# Reading an antibody interface with FHA protein

The target is a bacterial FHA protein: MVLSKVVTTIGKPGVAVASITKRHQGHVLAHVEGPDRPLLNGTPMGESPVPLKHGDRITLAGTEMQFEQG

The starting antibody Fv, numbered sequentially along each chain: VH: QVQLVQSGAEVRKPGASVTVSCKTSGYKFLAFGVVWVRQAPGQGLEWMGVIYPFDSDTYFAQKFKGRVTLTRDTSTSTVFMELSSLRSDDTAIYYCAREPTVPGGGAEPTGSIFWGQGTLVTVSS VL: DIVMTQSPLSLPVTPGEAASISCRSSQSLLNSNGYNLLDWYLQKPGQSPQLLIYLASNRSTGVPHRFSGSGSGTEFTLKISRVEAEDVGVYYCMQFSDPMTFGQGTKVEIK

Predicted complex (target, then binder):
């Protein structure tokens, strides 16, 4: 998935949504909607947004994606 | 249910400062930036800047650098815009909005921006 | 800055007529994922701007099907197939590719 400078949303509204935002120091993942937090490399993320690294795997509502800086 | 509710109208004299608040609800405050846009009477819309509440990272239009300050209070999910050294041509309606978004990773498109109701700031002698 | 140019700036219409508003950008708004980072807003008299069309062609919730958006890259069009009295106001295009700029507005009014 290739990201722009604008906030990118992933997932399905009404089910599970997360956001990925480009900042000065890289990209940040945040939970937006859904009963379960996204998994980051298999581990549930905490309440606060977390930094992403190239190659990180994000699982949202059972669907796995890979973050790639392009 | 996304809501951005702004503070009330303000009157100031030239040279003063003004602060407009923008209280958000209905979404994860830390997940999205809040943009500020203004509209002078009878004029179009003008972007002023954006704040990202997670870390207070900010970007400003060149015209407003040095005069605008954006801050937030995470405990109340509120963003504040302060404009200093006011001039009569700063008379405008000031809007906050949750920043627009783009779908990624096979996501479905959704509506992109949510506006506050606007705050009239009048600068007169 | 990306310059957004709307035409016409004033569009008097008879109810029931079609209307067409164009918007050009000084740079392409097409991102690497195939989305055009361009929205259309309507500002009715005395109101805040309201989203009509997002990402060039998607109608916002509750927007009547008489509104449609098209275009890609640097040229975009908003069409109203049959203008109604409630459609009066100022229409703006807005790009959010870098960072955010608006067209000058197109005032639609009943003649």
């Amino acid at each position: 998935m290739v990201l722009s400078k604008v906030v990118t949303t992933i997932g399905k509204p009404g089910v599970a949504v997360a956001s990925i935002t480009k900042r000065h120091q890289g990209h940040v993942l945040a939970h937006v909607e859904g009963p379960d937090r996204p998994l980051l490399n298999g581990t549930p993320m905490g309440e606060s947004p977390v930094p992403l690294k190239h190659g990180d795997r994000i699982t949202l509502a059972g669907t796995e994606m890979q973050f790639e800086q392009g | 249910q996304v809501q951005l509710v702004q503070s009330g109208a303000e009157v100031r004299k030239p040279g003063a400062s003004v602060t407009v608040s923008c209280k958000t609800s209905g979404y994860k405050f830390l997940a999205f930036g809040v943009v500020w846009v203004r509209q002078a009477p009878g004029q179009g819309l003008e972007w002023m800047g954006v704040i990202y509440p997670f870390d207070s990272d900010t970007y400003f239009a060149q015209k407003f650098k040095g005069r605008v300050t954006l801050t937030r209070d995470t405990s109340t999910s509120t963003v504040f815009m302060e404009l200093s050294s006011l001039r009569s041509d700063d008379t405008a309606i000031y809007y906050c909005a949750r920043e627009p978004t783009v779908p990624g990773g096979g996501a479905e498109p959704t509506g992109s921006i949510f506006w506050g109701q606007g705050t009239l700031v009048t600068v007169s002698s | 800055d990306i310059v957004m140019t709307q035409s016409p700036l004033s569009l008097p219409v008879t109810p029931g007529e079609a209307a067409s508003i164009s918007c050009r950008s000084s740079q392409s708004l097409l991102n690497s994922n195939g989305y055009n980072l361009l929205d259309w807003y309507l500002q009715k008299p005395g109101q805040s701007p309201q989203l009509l069309i997002y990402l060039a062609s998607n109608r916002s919730t509750g927007v009547p099907h008489r509104f449609s958006g098209s275009g890609s890259g640097t040229e975009f069009t908003l069409k109203i197939s049959r203008v109604e009295a409630e459609d009066v106001g100022v229409y703006y295009c807005m790009q959010f590719s870098d960072p955010m700029t608006f067209g000058q507005g197109t005032k639609v009014e009943i003649k």

All structures and shifts in binding described here are computed predictions, unchecked by experiment.

## Variant 1

Heavy-chain F32S, Y52S and G104L alter all three heavy-chain CDR loops, alongside light-chain N31D in CDR-L1. The starting design cannot be placed reliably on the target, so its contacts are unknown.

Predicted affinity falls, and the start remains the working design. The variant's placement is also uncertain, leaving no structural explanation.

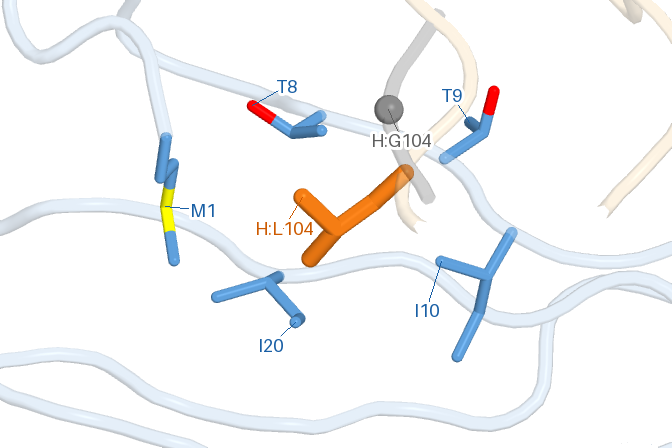
Heavy-chain G104L near target Thr8, Thr9 and Ile10, with the old residue gray, the new one orange and the target blue. Each close-up shows one of several predicted models, with close polar atoms joined by dashes; some don't hold up in repeat predictions, and the text doesn't count them.

## Variant 2

Heavy-chain F54S removes a ring from CDR-H2, while light-chain N31H and N36S alter CDR-L1. The original contacts are again unknown.

This variant ranks higher and becomes the working design. A defined binding arrangement emerges, with heavy-chain Ser54 hydrogen bonding to target Arg23 and resting against target Pro49. Light-chain His31 grazes the target, while light-chain Ser36 makes no lasting contact. A small polar residue may fit beside the arginine better than phenylalanine, although no change is isolated.

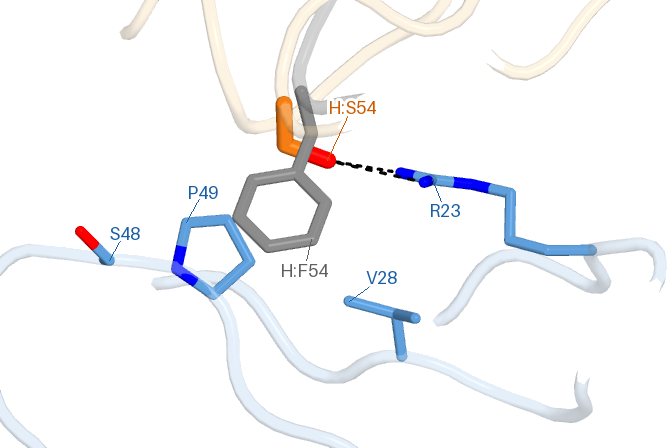
Heavy-chain F54S with target Arg23 and Pro49.

## Variant 3

Heavy-chain F32L, D57E and G104S accompany light-chain S97G. Beforehand, heavy-chain Phe32 lies against target Val7 and Val32, heavy-chain Asp57 contacts target Arg23 and hydrogen bonds to target His24, and heavy-chain Gly104 pairs backbones with target Thr9. Light-chain Ser97 brushes target Lys5.

Predicted affinity rises, and all four are kept. Glu57 forms a salt bridge with target Arg23, plausibly through its longer reach. Ser104 keeps the backbone pairing and adds a hydrogen bond to the target Thr9 backbone. Target Val32 now meets heavy-chain Leu32, Ala31 and the Lys28 backbone, though heavy-chain Ser54 loses its hydrogen bond. Any of the gains could contribute.

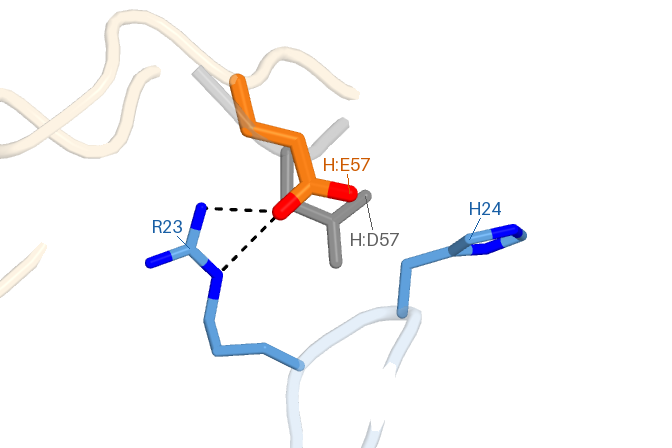
Heavy-chain D57E with target Arg23 and His24.

## Variant 4

Heavy-chain L30I changes a CDR-H1 leucine that skims target Glu47, Ser48 and Pro49.

The change is predicted to be harmful and is dropped. Ile30 sits more firmly against target Pro49, so the contacts do not explain the loss. Branching nearer the backbone may suit the loop poorly.

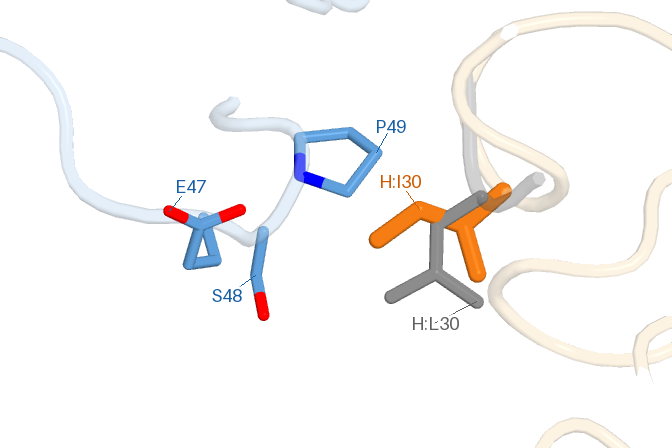
Heavy-chain L30I with target Glu47, Ser48 and Pro49.

## Variant 5

Light-chain H31Y enlarges a CDR-L1 residue that rests on target Leu3.

Predicted affinity holds about level, so histidine stays. Tyr31 reaches target Val6 and Thr8, and heavy-chain Ser104 also meets that threonine, but light-chain Phe96 loses its packing against target Val6. The gains and losses may cancel.

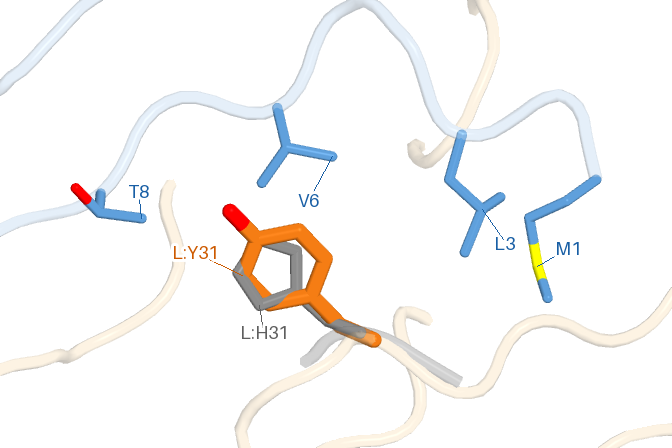
Light-chain H31Y with target Leu3, Val6 and Thr8.

## Variant 6

Heavy-chain D55Y and T101S join light-chain G97L. Asp55 forms a salt bridge with target Arg23, Thr101 lies against target Val7 and Thr9, and Gly97 grazes target Leu3.

The variant ranks far lower and is discarded. Tyr55 only brushes target Arg23 and Pro49, Ser101 loses target Thr9, and Leu97 scarcely reaches target Val6. Removing a charge pair and a packing methyl group probably outweighs the hydrogen bond that heavy-chain Ser54 regains.

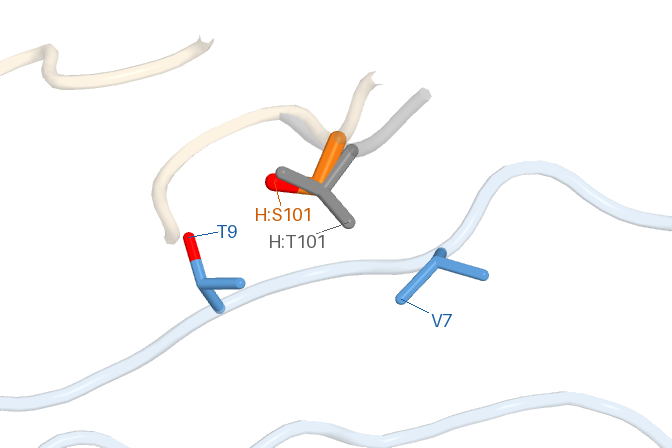
Heavy-chain T101S with target Val7 and Thr9.

## Variant 7

The heavy-chain changes are Y27R, A31L, D55N and Y59L. Ala31 nestles against target Val32 while its backbone hydrogen bonds to target Ser19, and Asp55 pairs with target Arg23. Tyr27 lightly touches target Val32, and Tyr59 target Arg23 and His24.

These changes are expected to reduce affinity greatly, and none is kept. The antibody can no longer be placed reliably. Neutralizing Asp55 or crowding the alanine's site could be responsible, but neither idea can be checked against contacts.

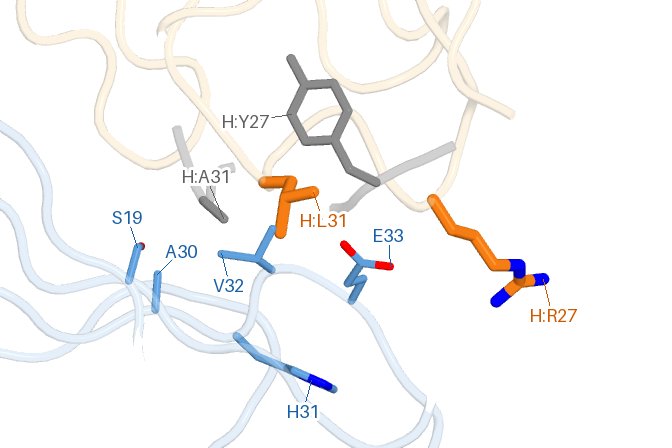
Heavy-chain A31L and Y27R, overlaid on the working design's pose, with target Ser19, His31 and Val32.

## Variant 8

Heavy-chain L30F and Y52R come with light-chain L29G. Tyr52 leans on target Thr21 and Arg23, while Leu30 skims the target's Pro49 loop and Leu29 grazes target Leu3.

The set is predicted to be harmless but no improvement, so the working design stands. Phe30 meets target Pro49, and Arg52 hydrogen bonds to the target Lys5 backbone. Heavy-chain Glu57, however, loses its salt bridge to target Arg23, which may offset these and other gains.

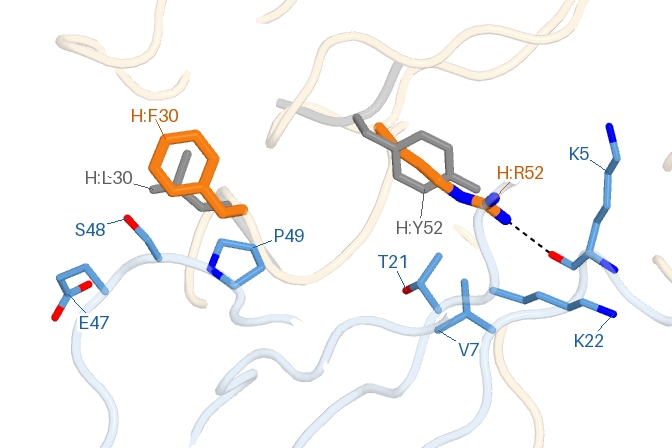
Heavy-chain Y52R and L30F with target Lys5, Thr21 and Pro49.

## Variant 9

Heavy-chain R98N replaces an arginine at the base of CDR-H3 that only brushes target Val32.

Predicted affinity falls sharply, and arginine stays. Asn98 has no persistent target contact, while heavy-chain Thr110 newly meets target Pro13. So faint a lost contact hardly explains the result; the arginine may instead support the loop's shape.

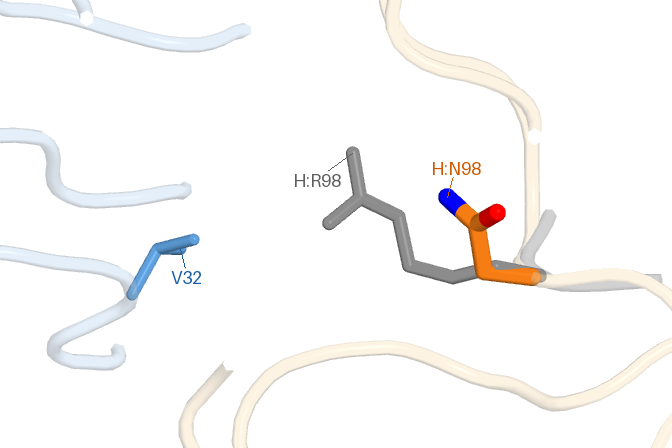
Heavy-chain R98N with target Val32.

## Variant 10

Heavy-chain Y59L and V102Y accompany light-chain L29P. Val102, in CDR-H3, presses against target Val6 and forms backbone hydrogen bonds with target Val7 and Thr9. The other two residues touch the target only lightly.

This variant ranks lower and is set aside. Tyr102 preserves the backbone bonds but loses the packing, and heavy-chain Ala31 and Tyr52 lose contacts with target Ser19 and Thr21, respectively. Compact valine may fit better than a ring, though the other changes could also matter.

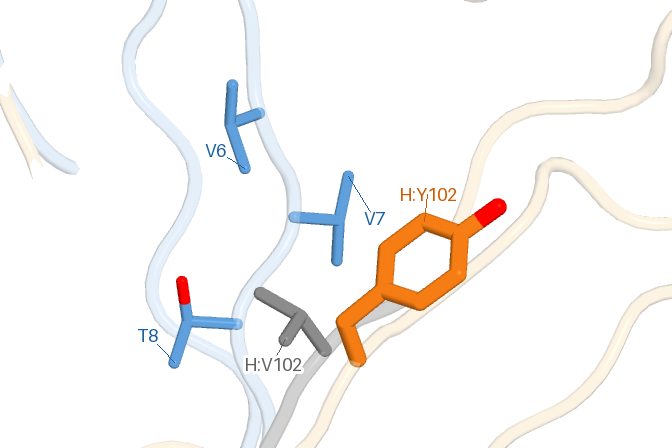
Heavy-chain V102Y with target Val6, Val7 and Thr8.

## Variant 11

Here the heavy-chain changes are Y27F, L30W and D55V. Tyr27 and Leu30 make glancing contacts, while Asp55 holds its salt bridge to target Arg23.

The combination is predicted to be very harmful and is rejected. Phe27 still grazes target Val32, Trp30 rests on target Pro49, and Val55 touches target Arg23 without balancing its charge. Variants 6 and 7 also remove Asp55, making the lost charge the likeliest cause.

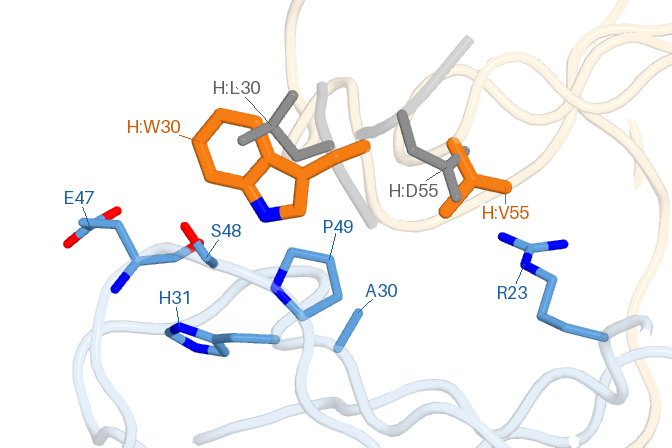
Heavy-chain L30W and D55V with target Arg23 and Pro49.

## Variant 12

Light-chain N58Y alters a CDR-L2 position with no stable target contact.

It is expected to enhance affinity and enters the working design. Tyr58 makes no lasting contact either, so any benefit is presumably indirect.

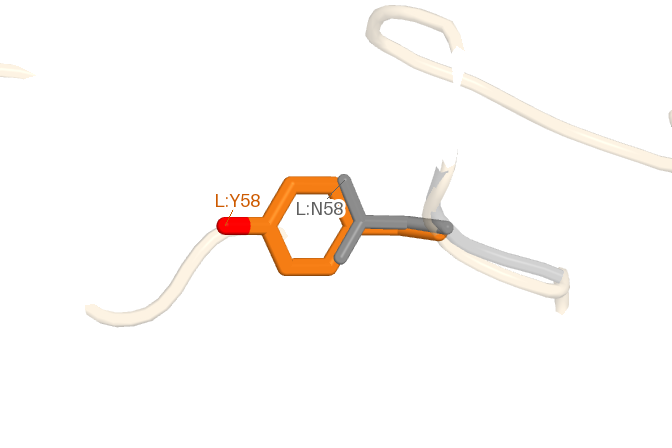
Light-chain N58Y, with no target residue near enough to draw.

## Variant 13

Heavy-chain L32F and S54W are combined with light-chain Y58N and G97L. Leu32 lies against target Val7 and Val32, and Ser54 against target Pro49. Gly97 skims target Leu3 and Lys5, while Tyr58 has no regular target partner.

Predicted affinity falls steeply, and the working design is retained. No reliable binding arrangement remains. Like the start, this variant has aromatic rings at heavy-chain positions 32 and 54, suggesting too much bulk, but it also undoes the helpful N58Y.

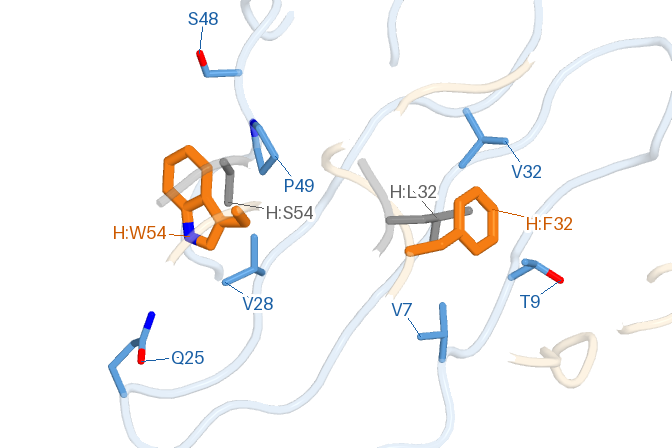
Heavy-chain S54W and L32F with target Val7, Val32 and Pro49.

## Variant 14

Heavy-chain G111P replaces a flexible CDR-H3 glycine that has no sustained target contact.

The variant ranks about the same and is not adopted. Pro111 also stays off the target, though heavy-chain Leu30 settles against target Pro49. The loop apparently tolerates a more restricted backbone here.

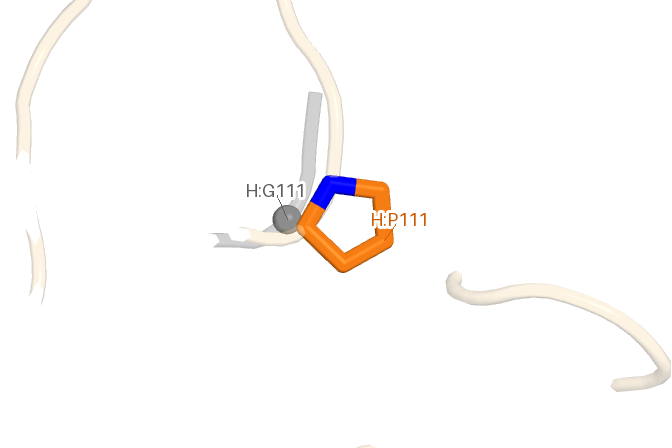
Heavy-chain G111P, with no target residue within drawing range.

## Variant 15

Heavy-chain G111P returns with light-chain S60D in CDR-L2 and M100L in CDR-L3. None of the old residues consistently touches the target.

Together they are predicted to be helpful, and all are carried forward. The new residues also lack lasting contacts, and some interactions elsewhere disappear, so the interface does not explain the gain. Because G111P alone is neutral, the light-chain changes probably contribute, perhaps in concert with it.

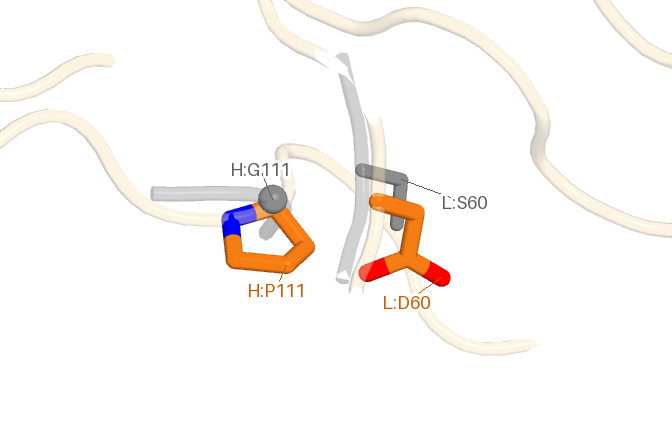
Heavy-chain G111P and light-chain S60D, with no target residue close enough to show.

## Variant 16

Heavy-chain Y27N, Y52H, Y59G and P100T replace three tyrosines and a proline. Tyr27 now rests on target Val32 and Tyr52 on target Arg23. Tyr59 grazes target His24, and Pro100 target Val6 and Val7.

The variant ranks much lower and is discarded. Asn27, His52 and Thr100 keep similar contacts, but Gly59 has none that persists. Heavy-chain Leu32 loses target Val32, and heavy-chain Glu57 its hydrogen bond to target His24, although light-chain Asp98 gains target Lys5. The replaced residues may help position their neighbors.

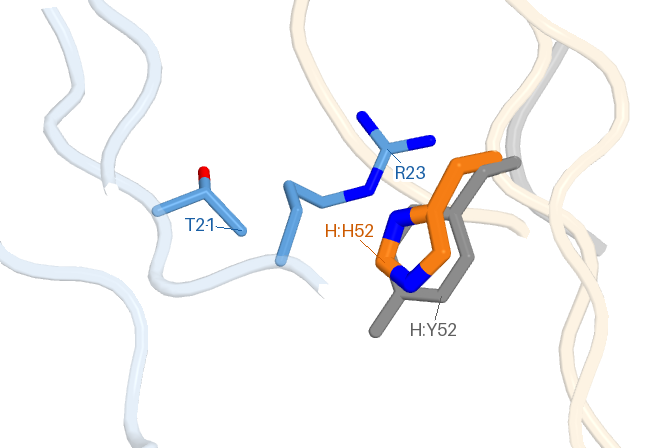
Heavy-chain Y52H with target Thr21 and Arg23.

## What the predictions favor

The best design is variant 15, with predicted affinity far above the start and a confidently modelled interface. It carries heavy-chain F32L, F54S, D57E, G104S and G111P, plus light-chain N31H, N36S, N58Y, S60D, S97G and M100L.

Its sequence: VH: QVQLVQSGAEVRKPGASVTVSCKTSGYKFLALGVVWVRQAPGQGLEWMGVIYPSDSETYFAQKFKGRVTLTRDTSTSTVFMELSSLRSDDTAIYYCAREPTVPSGGAEPTPSIFWGQGTLVTVSS VL: DIVMTQSPLSLPVTPGEAASISCRSSQSLLHSNGYSLLDWYLQKPGQSPQLLIYLASYRDTGVPHRFSGSGSGTEFTLKISRVEAEDVGVYYCMQFGDPLTFGQGTKVEIK

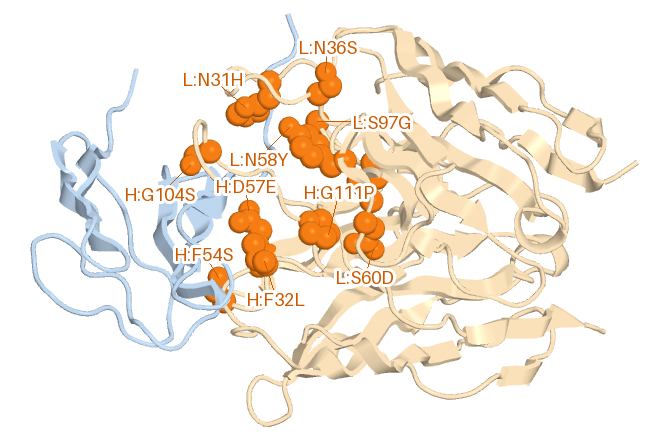
The final complex, with the target pale blue, the antibody pale orange and side chains that differ from the start as orange spheres.

Around target Arg23, the predictions favor acidic side chains. Heavy-chain Asp55 and Glu57 both form salt bridges with it, while heavy-chain Tyr52 lies alongside and the small heavy-chain Ser54 fits against target Pro49.

Along target Val6 to Thr9, they favor backbone pairing by compact CDR-H3 residues. Heavy-chain Val102 and Ser104 supply the hydrogen bonds, heavy-chain Glu99 and Thr101 contact target Val7, and hydrophobic light-chain Leu37 and Phe96 cover target Val6.

At target Val32, they favor nonpolar packing from heavy-chain Tyr27, Ala31 and Leu32. Heavy-chain Lys28 adds a backbone bond there and a salt bridge to target Glu47. Outside the main contacts, single changes support heavy-chain Arg98 and light-chain Tyr58.

The predictions argue against asparagine at heavy-chain position 98 and isoleucine at position 30. On the less direct evidence of combined changes, they also disfavor removing the charge of heavy-chain Asp55, replacing heavy-chain Tyr27 or Tyr59, and adding bulk at heavy-chain positions 31, 32, 54 and 102 or light-chain position 97.